# Mutating a nanobody against archaeal ribosomal protein eL14

The surface our nanobody covers on eL14, a protein of the archaeal large ribosomal subunit, is built from strands, helices and the loops between them. It mixes valines and leucines with charged lysines, arginines and glutamates.

Target sequence: MSAIEIGRVCVKTKGREAGKRCVVVDIIDKNFVIASGPKELTGIKRRRVNINHLEPTEEKINIKRNTTDEEIRELLEKEEKKT

Starting nanobody: QVQLVESGGGLVQAGGSLRLSCGASGTPYPFPRMGWYRQASGKQRELVASITLSGSTDYADSVKGRFTISRDNAKNTVYLQMNSLKPEDTAVYYCKARSWGYRGDNYYWGQGTQVTVSS

Co-folded model of the target and the binder:
Amino acid sequence: MSAIEIGRVCVKTKGREAGKRCVVVDIIDKNFVIASGPKELTGIKRRRVNINHLEPTEEKINIKRNTTDEEIRELLEKEEKKT
Amino acid sequence: QVQLVESGGGLVQAGGSLRLSCGASGTPYPFPRMGWYRQASGKQRELVASITLSGSTDYADSVKGRFTISRDNAKNTVYLQMNSLKPEDTAVYYCKARSWGYRGDNYYWGQGTQVTVSS
């Protein structure tokens, strides 16, 4: 089971952004994180998101707290087979 | 629902050229990576060329200098210009795209377009 943590790839489950992917870039507390699409790739701006509105996936990218949207895009551009 | 549709395949003489296109629909957001793969009869599917949203390219050694990949990000379309074609290039060519913007599969494949290069 995948945990909500920095670098975790998640899918939004509520609201008008439901179904869109994002990456956890910071942990605020037990209920909230900062997530980003990045906006260029999914339309989700870097913002506070309720953990209950996120579905974690098996994918995690290797980033530090508050890694920039450009760095995230570069990591997501890397070719990788899905297992 | 993301869909990829290839076009531009056909029969061509050795030394000739073809231009393949792959149009994508079902998402307003760009794909982080798009590419072309090919599968000759009785062989495994192999990477031909890929291109990232930022424009970085990768080519199989067998096509370097002969094939050029490009993309139009506004149209979510990827192209493969194939010059100096050889009989060994004969295969079904498939478009592949990495999807990021929506729930669903992370990768999508087109149906394929046949390229046949005669001597």

All structures and binding effects here come from computation, and only experiments could confirm them. Numbering runs sequentially along each chain and follows no antibody scheme. Each mutant is made from the running best, initially the starting nanobody, whose binding loops are CDR1, CDR2 and CDR3.

## D105A

Basically, D105A pushes predicted binding sharply upward. The CDR3 aspartate has no stable partner, and alanine only grazes target R21. Elsewhere, the backbones of binder L53 and S99 gain hydrogen bonds to target E77 and R21, respectively. Removing an unpaired charge may help the loop settle. This mutant becomes the running best.

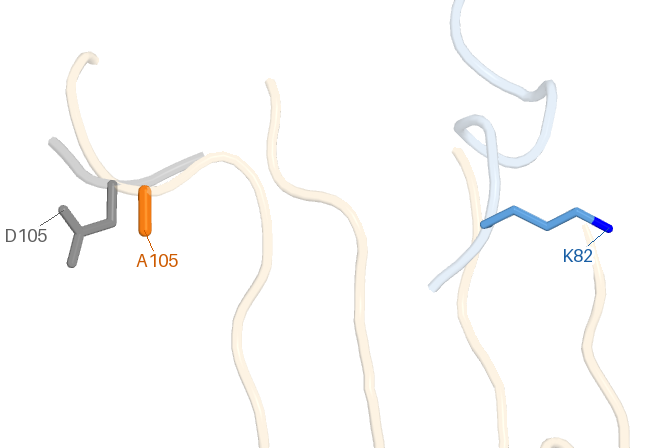
D105A is shown with target K82, with the old side chain in gray, the new one in orange and the target in blue. Dashes in these pictures mark polar contacts in a single prediction; only those that persist from model to model count as bonds in the text.

## W100F

The predicted outcome of W100F is a more stable complex. Either ring at this CDR3 position nestles among target V9, R21, V23, L41, T42 and L76. Phenylalanine gives up tryptophan's hydrogen bond to the backbone of target G37, so the smaller ring perhaps fits this largely nonpolar pocket more comfortably. We keep F100.

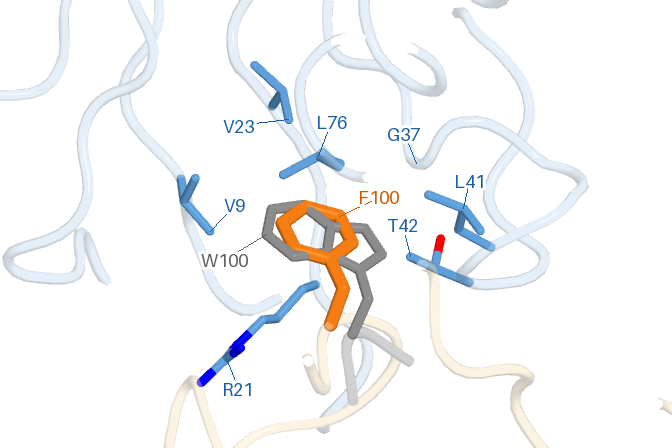
W100F is shown among target V9, R21, V23, G37, L41, T42 and L76.

## Y29W + S54F + Y107E

Engineered into the running best, Y29W + S54F + Y107E greatly loosens predicted binding. Beforehand, binder Y29 in CDR1 hydrogen-bonds to target K20, and binder S54 in CDR2 to target E77, while Y107 in CDR3 has no lasting contact. The mutant cannot be placed reliably on the target. Losing the bonding hydroxyls may matter, but we cannot single out a cause, and all three mutations are dropped.

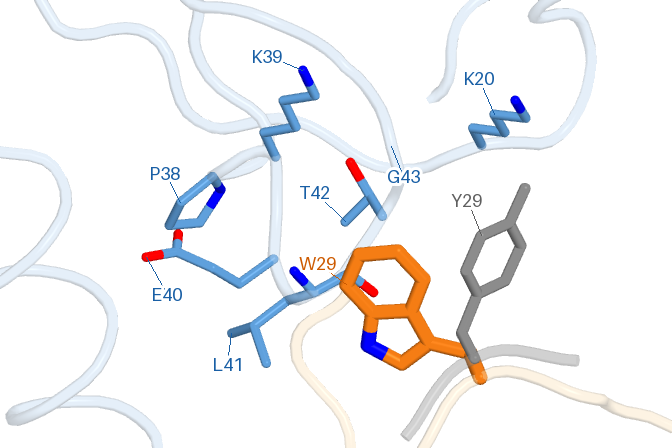
Y29W is overlaid on the earlier design's pose, near target K20, L41, T42 and G43.

## P30A + R98H

Basically, P30A + R98H pushes computed binding far downward. P30 in CDR1 only brushes target E40 and L41, while R98 in CDR3 forms a salt bridge with target E59 and lies near the like-charged target R21. With no trustworthy structure for the mutant complex, the contacts leave the loss unexplained. The running best stands.

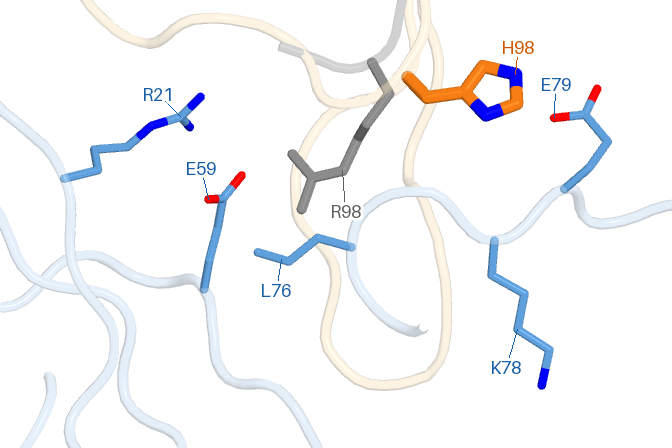
R98H is shown with target R21, E59, L76, K78 and E79.

## F100W + G101E + A105D

The outcome of F100W + G101E + A105D is a complex predicted to be less stable. In CDR3, W100 recovers its hydrogen bond to target G37, E101 forms a salt bridge with target K20, and D105 again finds no partner. Meanwhile, binder Y29 loses its hold on that lysine. Reversing two earlier gains plausibly explains the decline, leaving the effect of E101 itself unknown. Nothing is kept.

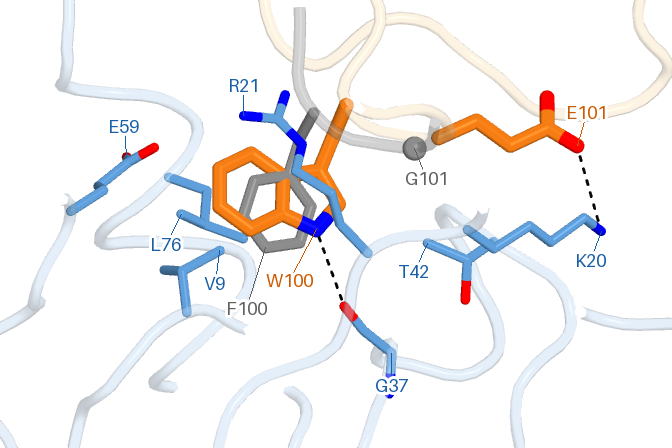
F100W and G101E are shown with target V9, K20, R21, G37, T42 and L76.

## R33G + F100S

Built into the running best, R33G + F100S severely loosens modelled binding. Glycine removes the CDR1 side chain that hydrogen-bonds to the backbone of target E77, and serine replaces the pocket-filling CDR3 ring with a small polar group. Either could be costly, but no dependable pose emerges, and the pair is discarded.

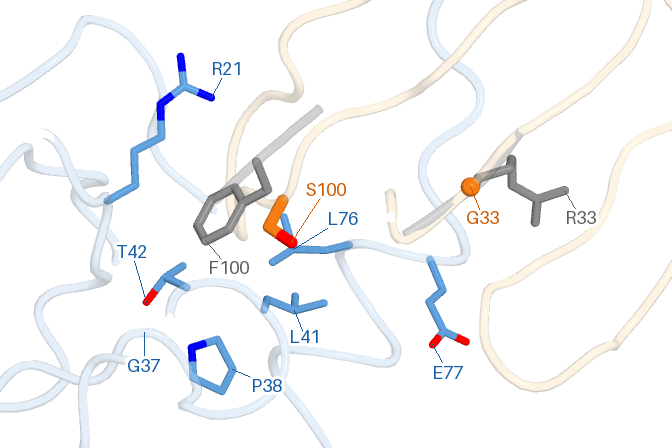
F100S and R33G are overlaid on the earlier design's pose, with target R21, L41, T42, L76 and E77.

## P32L + R98H + G101T

Basically, P32L + R98H + G101T pushes predicted binding upward. In CDR1, L32 keeps proline's contacts with target L41 and L76. In CDR3, H98 rests against target E80, shedding both the salt bridge to target E59 and the like-charge encounter with target R21. Binder T101 retains a backbone hydrogen bond with target R21, adds a bond to the backbone of target L41 and touches target T42.

All three are carried forward. Notice that R98H has now appeared in both a loss and a gain: a group's result is no verdict on each member.

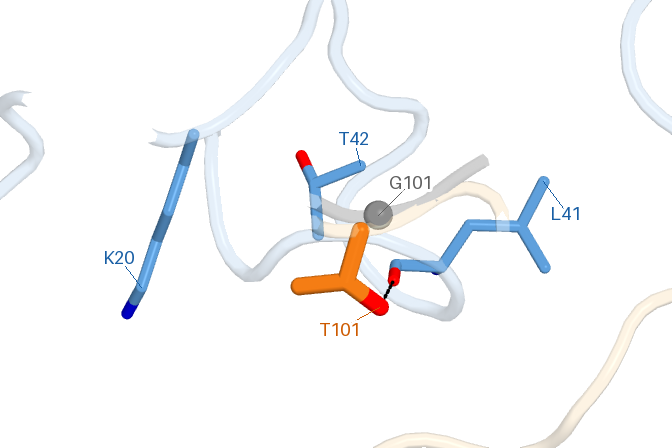
G101T is shown beside target K20, L41 and T42.

## L53A + S54G + R103T + Y107W

The computed outcome of L53A + S54G + R103T + Y107W is a much less stable complex. In CDR2, A53 hardly reaches target R73, where leucine packed, and G54 has no hydroxyl to offer target E77. In CDR3, T103 still touches target V11 but loses the salt bridge to target E55. Binder W107 gains packing against target E80, apparently too little compensation. We keep none of them.

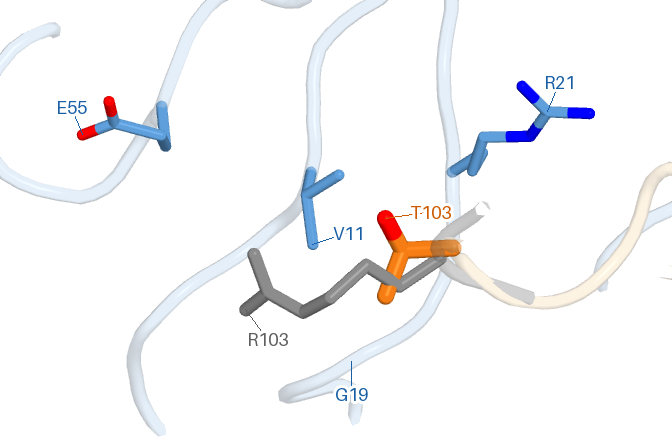
R103T is shown with target V11, G19, R21 and E55.

## P30A + A105P

Engineered into the running best, P30A + A105P tightens predicted binding. Unlike proline, alanine has a backbone NH, and A30 in CDR1 now hydrogen-bonds to the backbone of target E40. Binder position 105 makes no persistent contact before or after, though proline may stiffen CDR3 usefully. Binder T52 also gains a hydrogen bond to target E77. Both mutations stay, and their contributions cannot be separated.

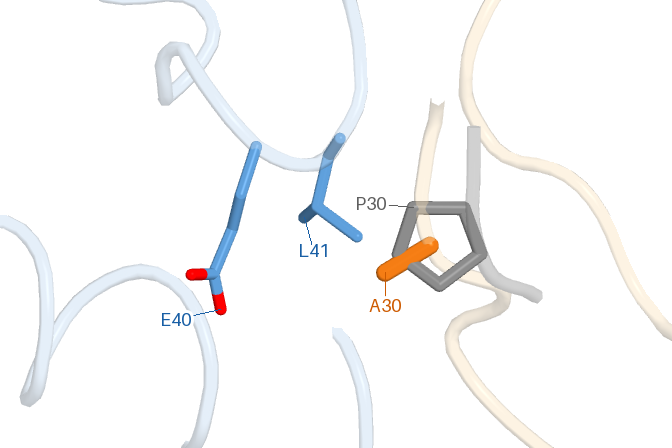
P30A is shown next to target E40 and L41.

## Y102E + G104P + N106T + Y107D

Basically, Y102E + G104P + N106T + Y107D pushes modelled binding upward. Of these new CDR3 residues, only E102 steadily engages the target, adding a salt bridge to K20 there while keeping a backbone hydrogen bond to target R21. Binder L32 and R33 also gain contacts with the target helix bearing E77. The benefit could come from charge pairing, loop shape or both. All four join the running best.

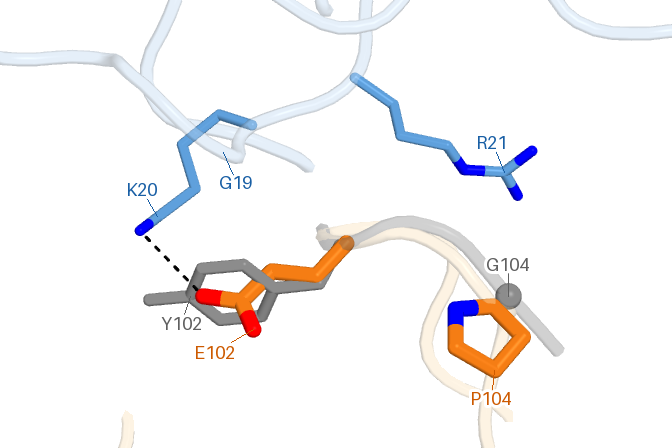
Y102E and G104P are shown with target G19, K20 and R21.

## R33K

The predicted outcome of R33K is a destabilized complex. The CDR1 arginine hydrogen-bonds to the backbone of target E77 and forms a salt bridge with target E80, whereas lysine merely skims target K81. Binder D58 also loses its salt bridge to that residue. Since the charge is unchanged, arginine's broad, multiply bonding guanidinium group is probably what matters. R33 stays.

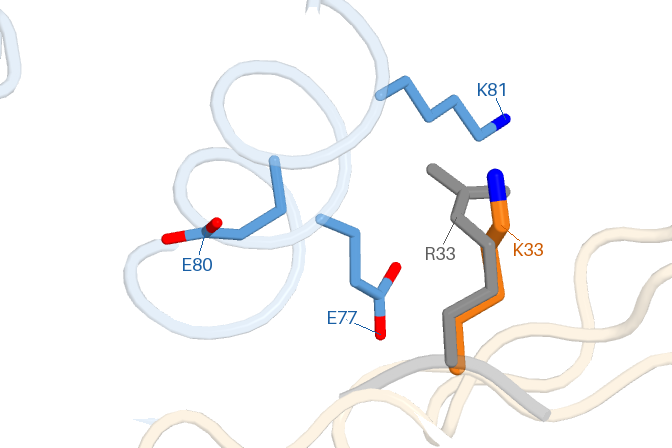
R33K is shown with target E77, E80 and K81.

## R103M

Introduced into the running best, R103M roughly preserves predicted binding. Methionine at this CDR3 position forfeits the salt bridge to target E55 but keeps contact with target V11 and adds packing against target R21 and T57. The trade appears about even, and we retain R103.

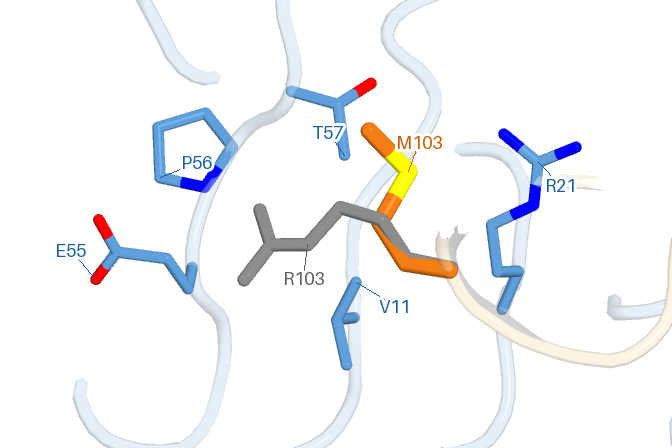
R103M is shown with target V11, R21, E55, P56 and T57.

## E102S

Basically, E102S leaves computed binding about where it was. The CDR3 glutamate's salt bridge to target K20 and backbone hydrogen bond to target R21 give way to glancing contacts. An ion pair may earn little once the cost of shedding water is paid, which cautions against crediting the earlier gain to this one. The running best keeps E102.

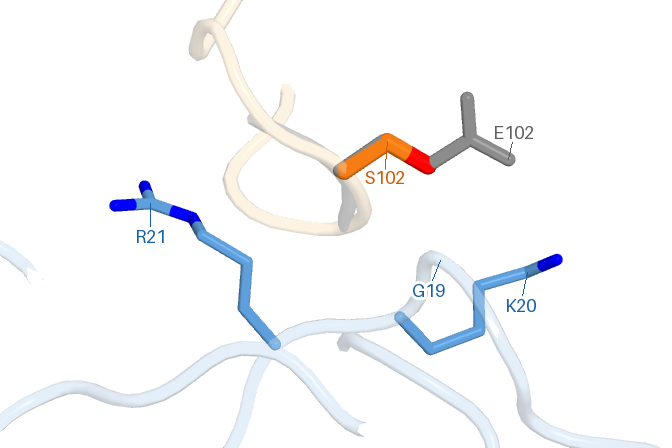
E102S is shown beside target G19, K20 and R21.

## H98R

The outcome of H98R is a complex expected to be less stable. Arginine adds a salt bridge to target E80, against which histidine simply packs, yet binder E102 loses its packing on target K20 and its hydrogen bond to target R21. The longer side chain may disturb the rest of CDR3. H98 stays.

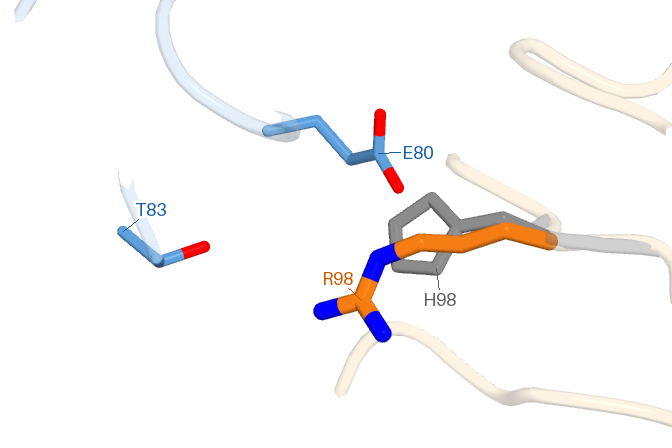
H98R is shown with target E80 and T83.

## Y29K + S54I

Engineered into the running best, Y29K + S54I greatly loosens predicted binding. In CDR1, K29 still touches target L41 and T42 but loses target G43 and K20, whose charge may repel it. In CDR2, I54 trades a side-chain hydrogen bond to target E77 for packing against target E74 and E77, seemingly poor company for a nonpolar group. Binder E102 also loses its salt bridge. Both mutations are dropped.

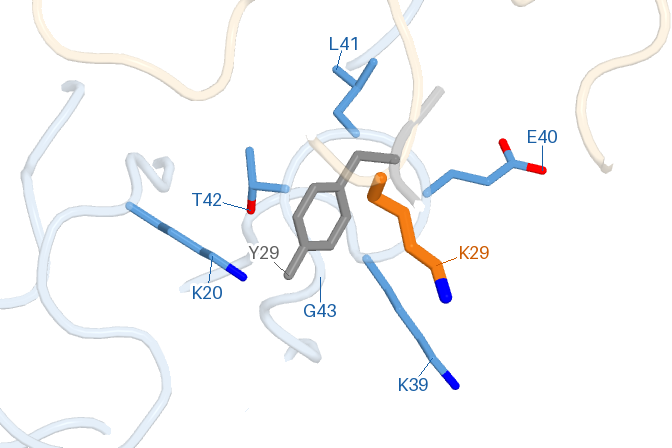
Y29K is shown with target K20, L41, T42 and G43.

## A30V + T52I + L53F + P105S

Basically, A30V + T52I + L53F + P105S pushes predicted binding steeply downward. V30 in CDR1 keeps alanine's contacts, and S105 in CDR3 hydrogen-bonds to target R21. In CDR2, however, I52 and F53 both lose hydrogen bonds to target E77, as does binder R33. Disruption around that glutamate is a plausible cause, though no mutation is tested alone. The running best is unchanged.

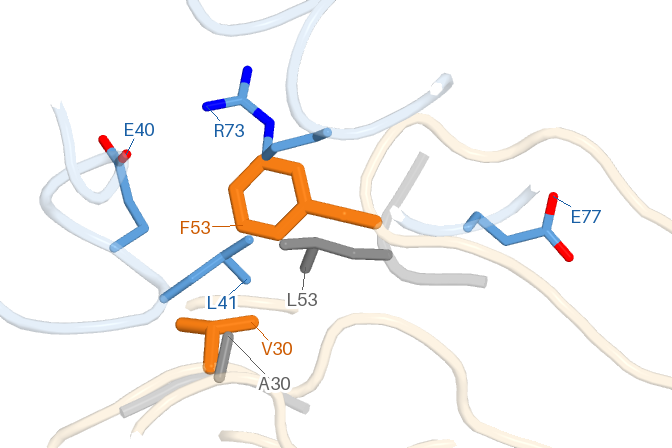
L53F and A30V are shown with target E40, L41, R73 and E77.

## The overall best design

The best design carries P30A + P32L + R98H + W100F + G101T + Y102E + G104P + D105P + N106T + Y107D and is predicted to bind far better than the starting nanobody.

Final sequence: QVQLVESGGGLVQAGGSLRLSCGASGTPYAFLRMGWYRQASGKQRELVASITLSGSTDYADSVKGRFTISRDNAKNTVYLQMNSLKPEDTAVYYCKAHSFTERPPTDYWGQGTQVTVSS

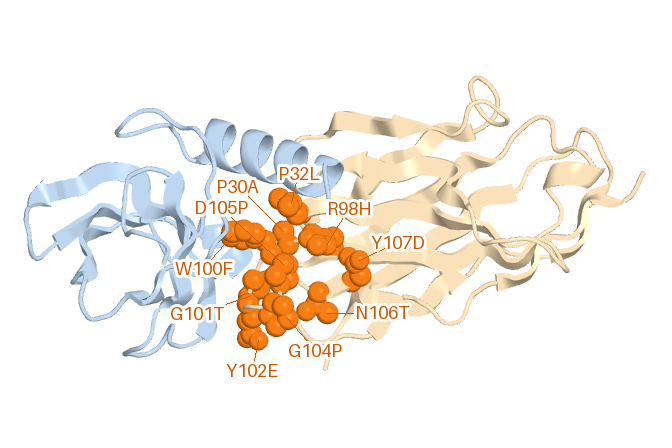
The whole final complex is shown with the target in pale blue, the binder in pale orange and side chains that differ from the start as orange spheres.

## What this target wants from a binder

The predictions favor a compact aromatic ring at binder position 100, phenylalanine over tryptophan, in the pocket formed by target V9, R21, L41, T42 and L76. Binder Y29 and L32 extend this packing, while A30 and T101 pair their backbones with the target's.

Around target E77 and E80, they favor a hydrogen-bonding network, with arginine at binder position 33 and small hydroxyl side chains at 52 and 54, flanking L53. The CDR2 evidence comes only from combined mutations. In CDR3, histidine is preferred to arginine at 98, and alanine or proline to aspartate at 105, while 102 tolerates serine and 103 methionine.

The predictions argue against lysine at binder position 33 and against combinations that replace Y29, remove the ring at 100 or strip the CDR2 hydroxyls. Nor do they favor adding a salt bridge at the expense of neighboring contacts.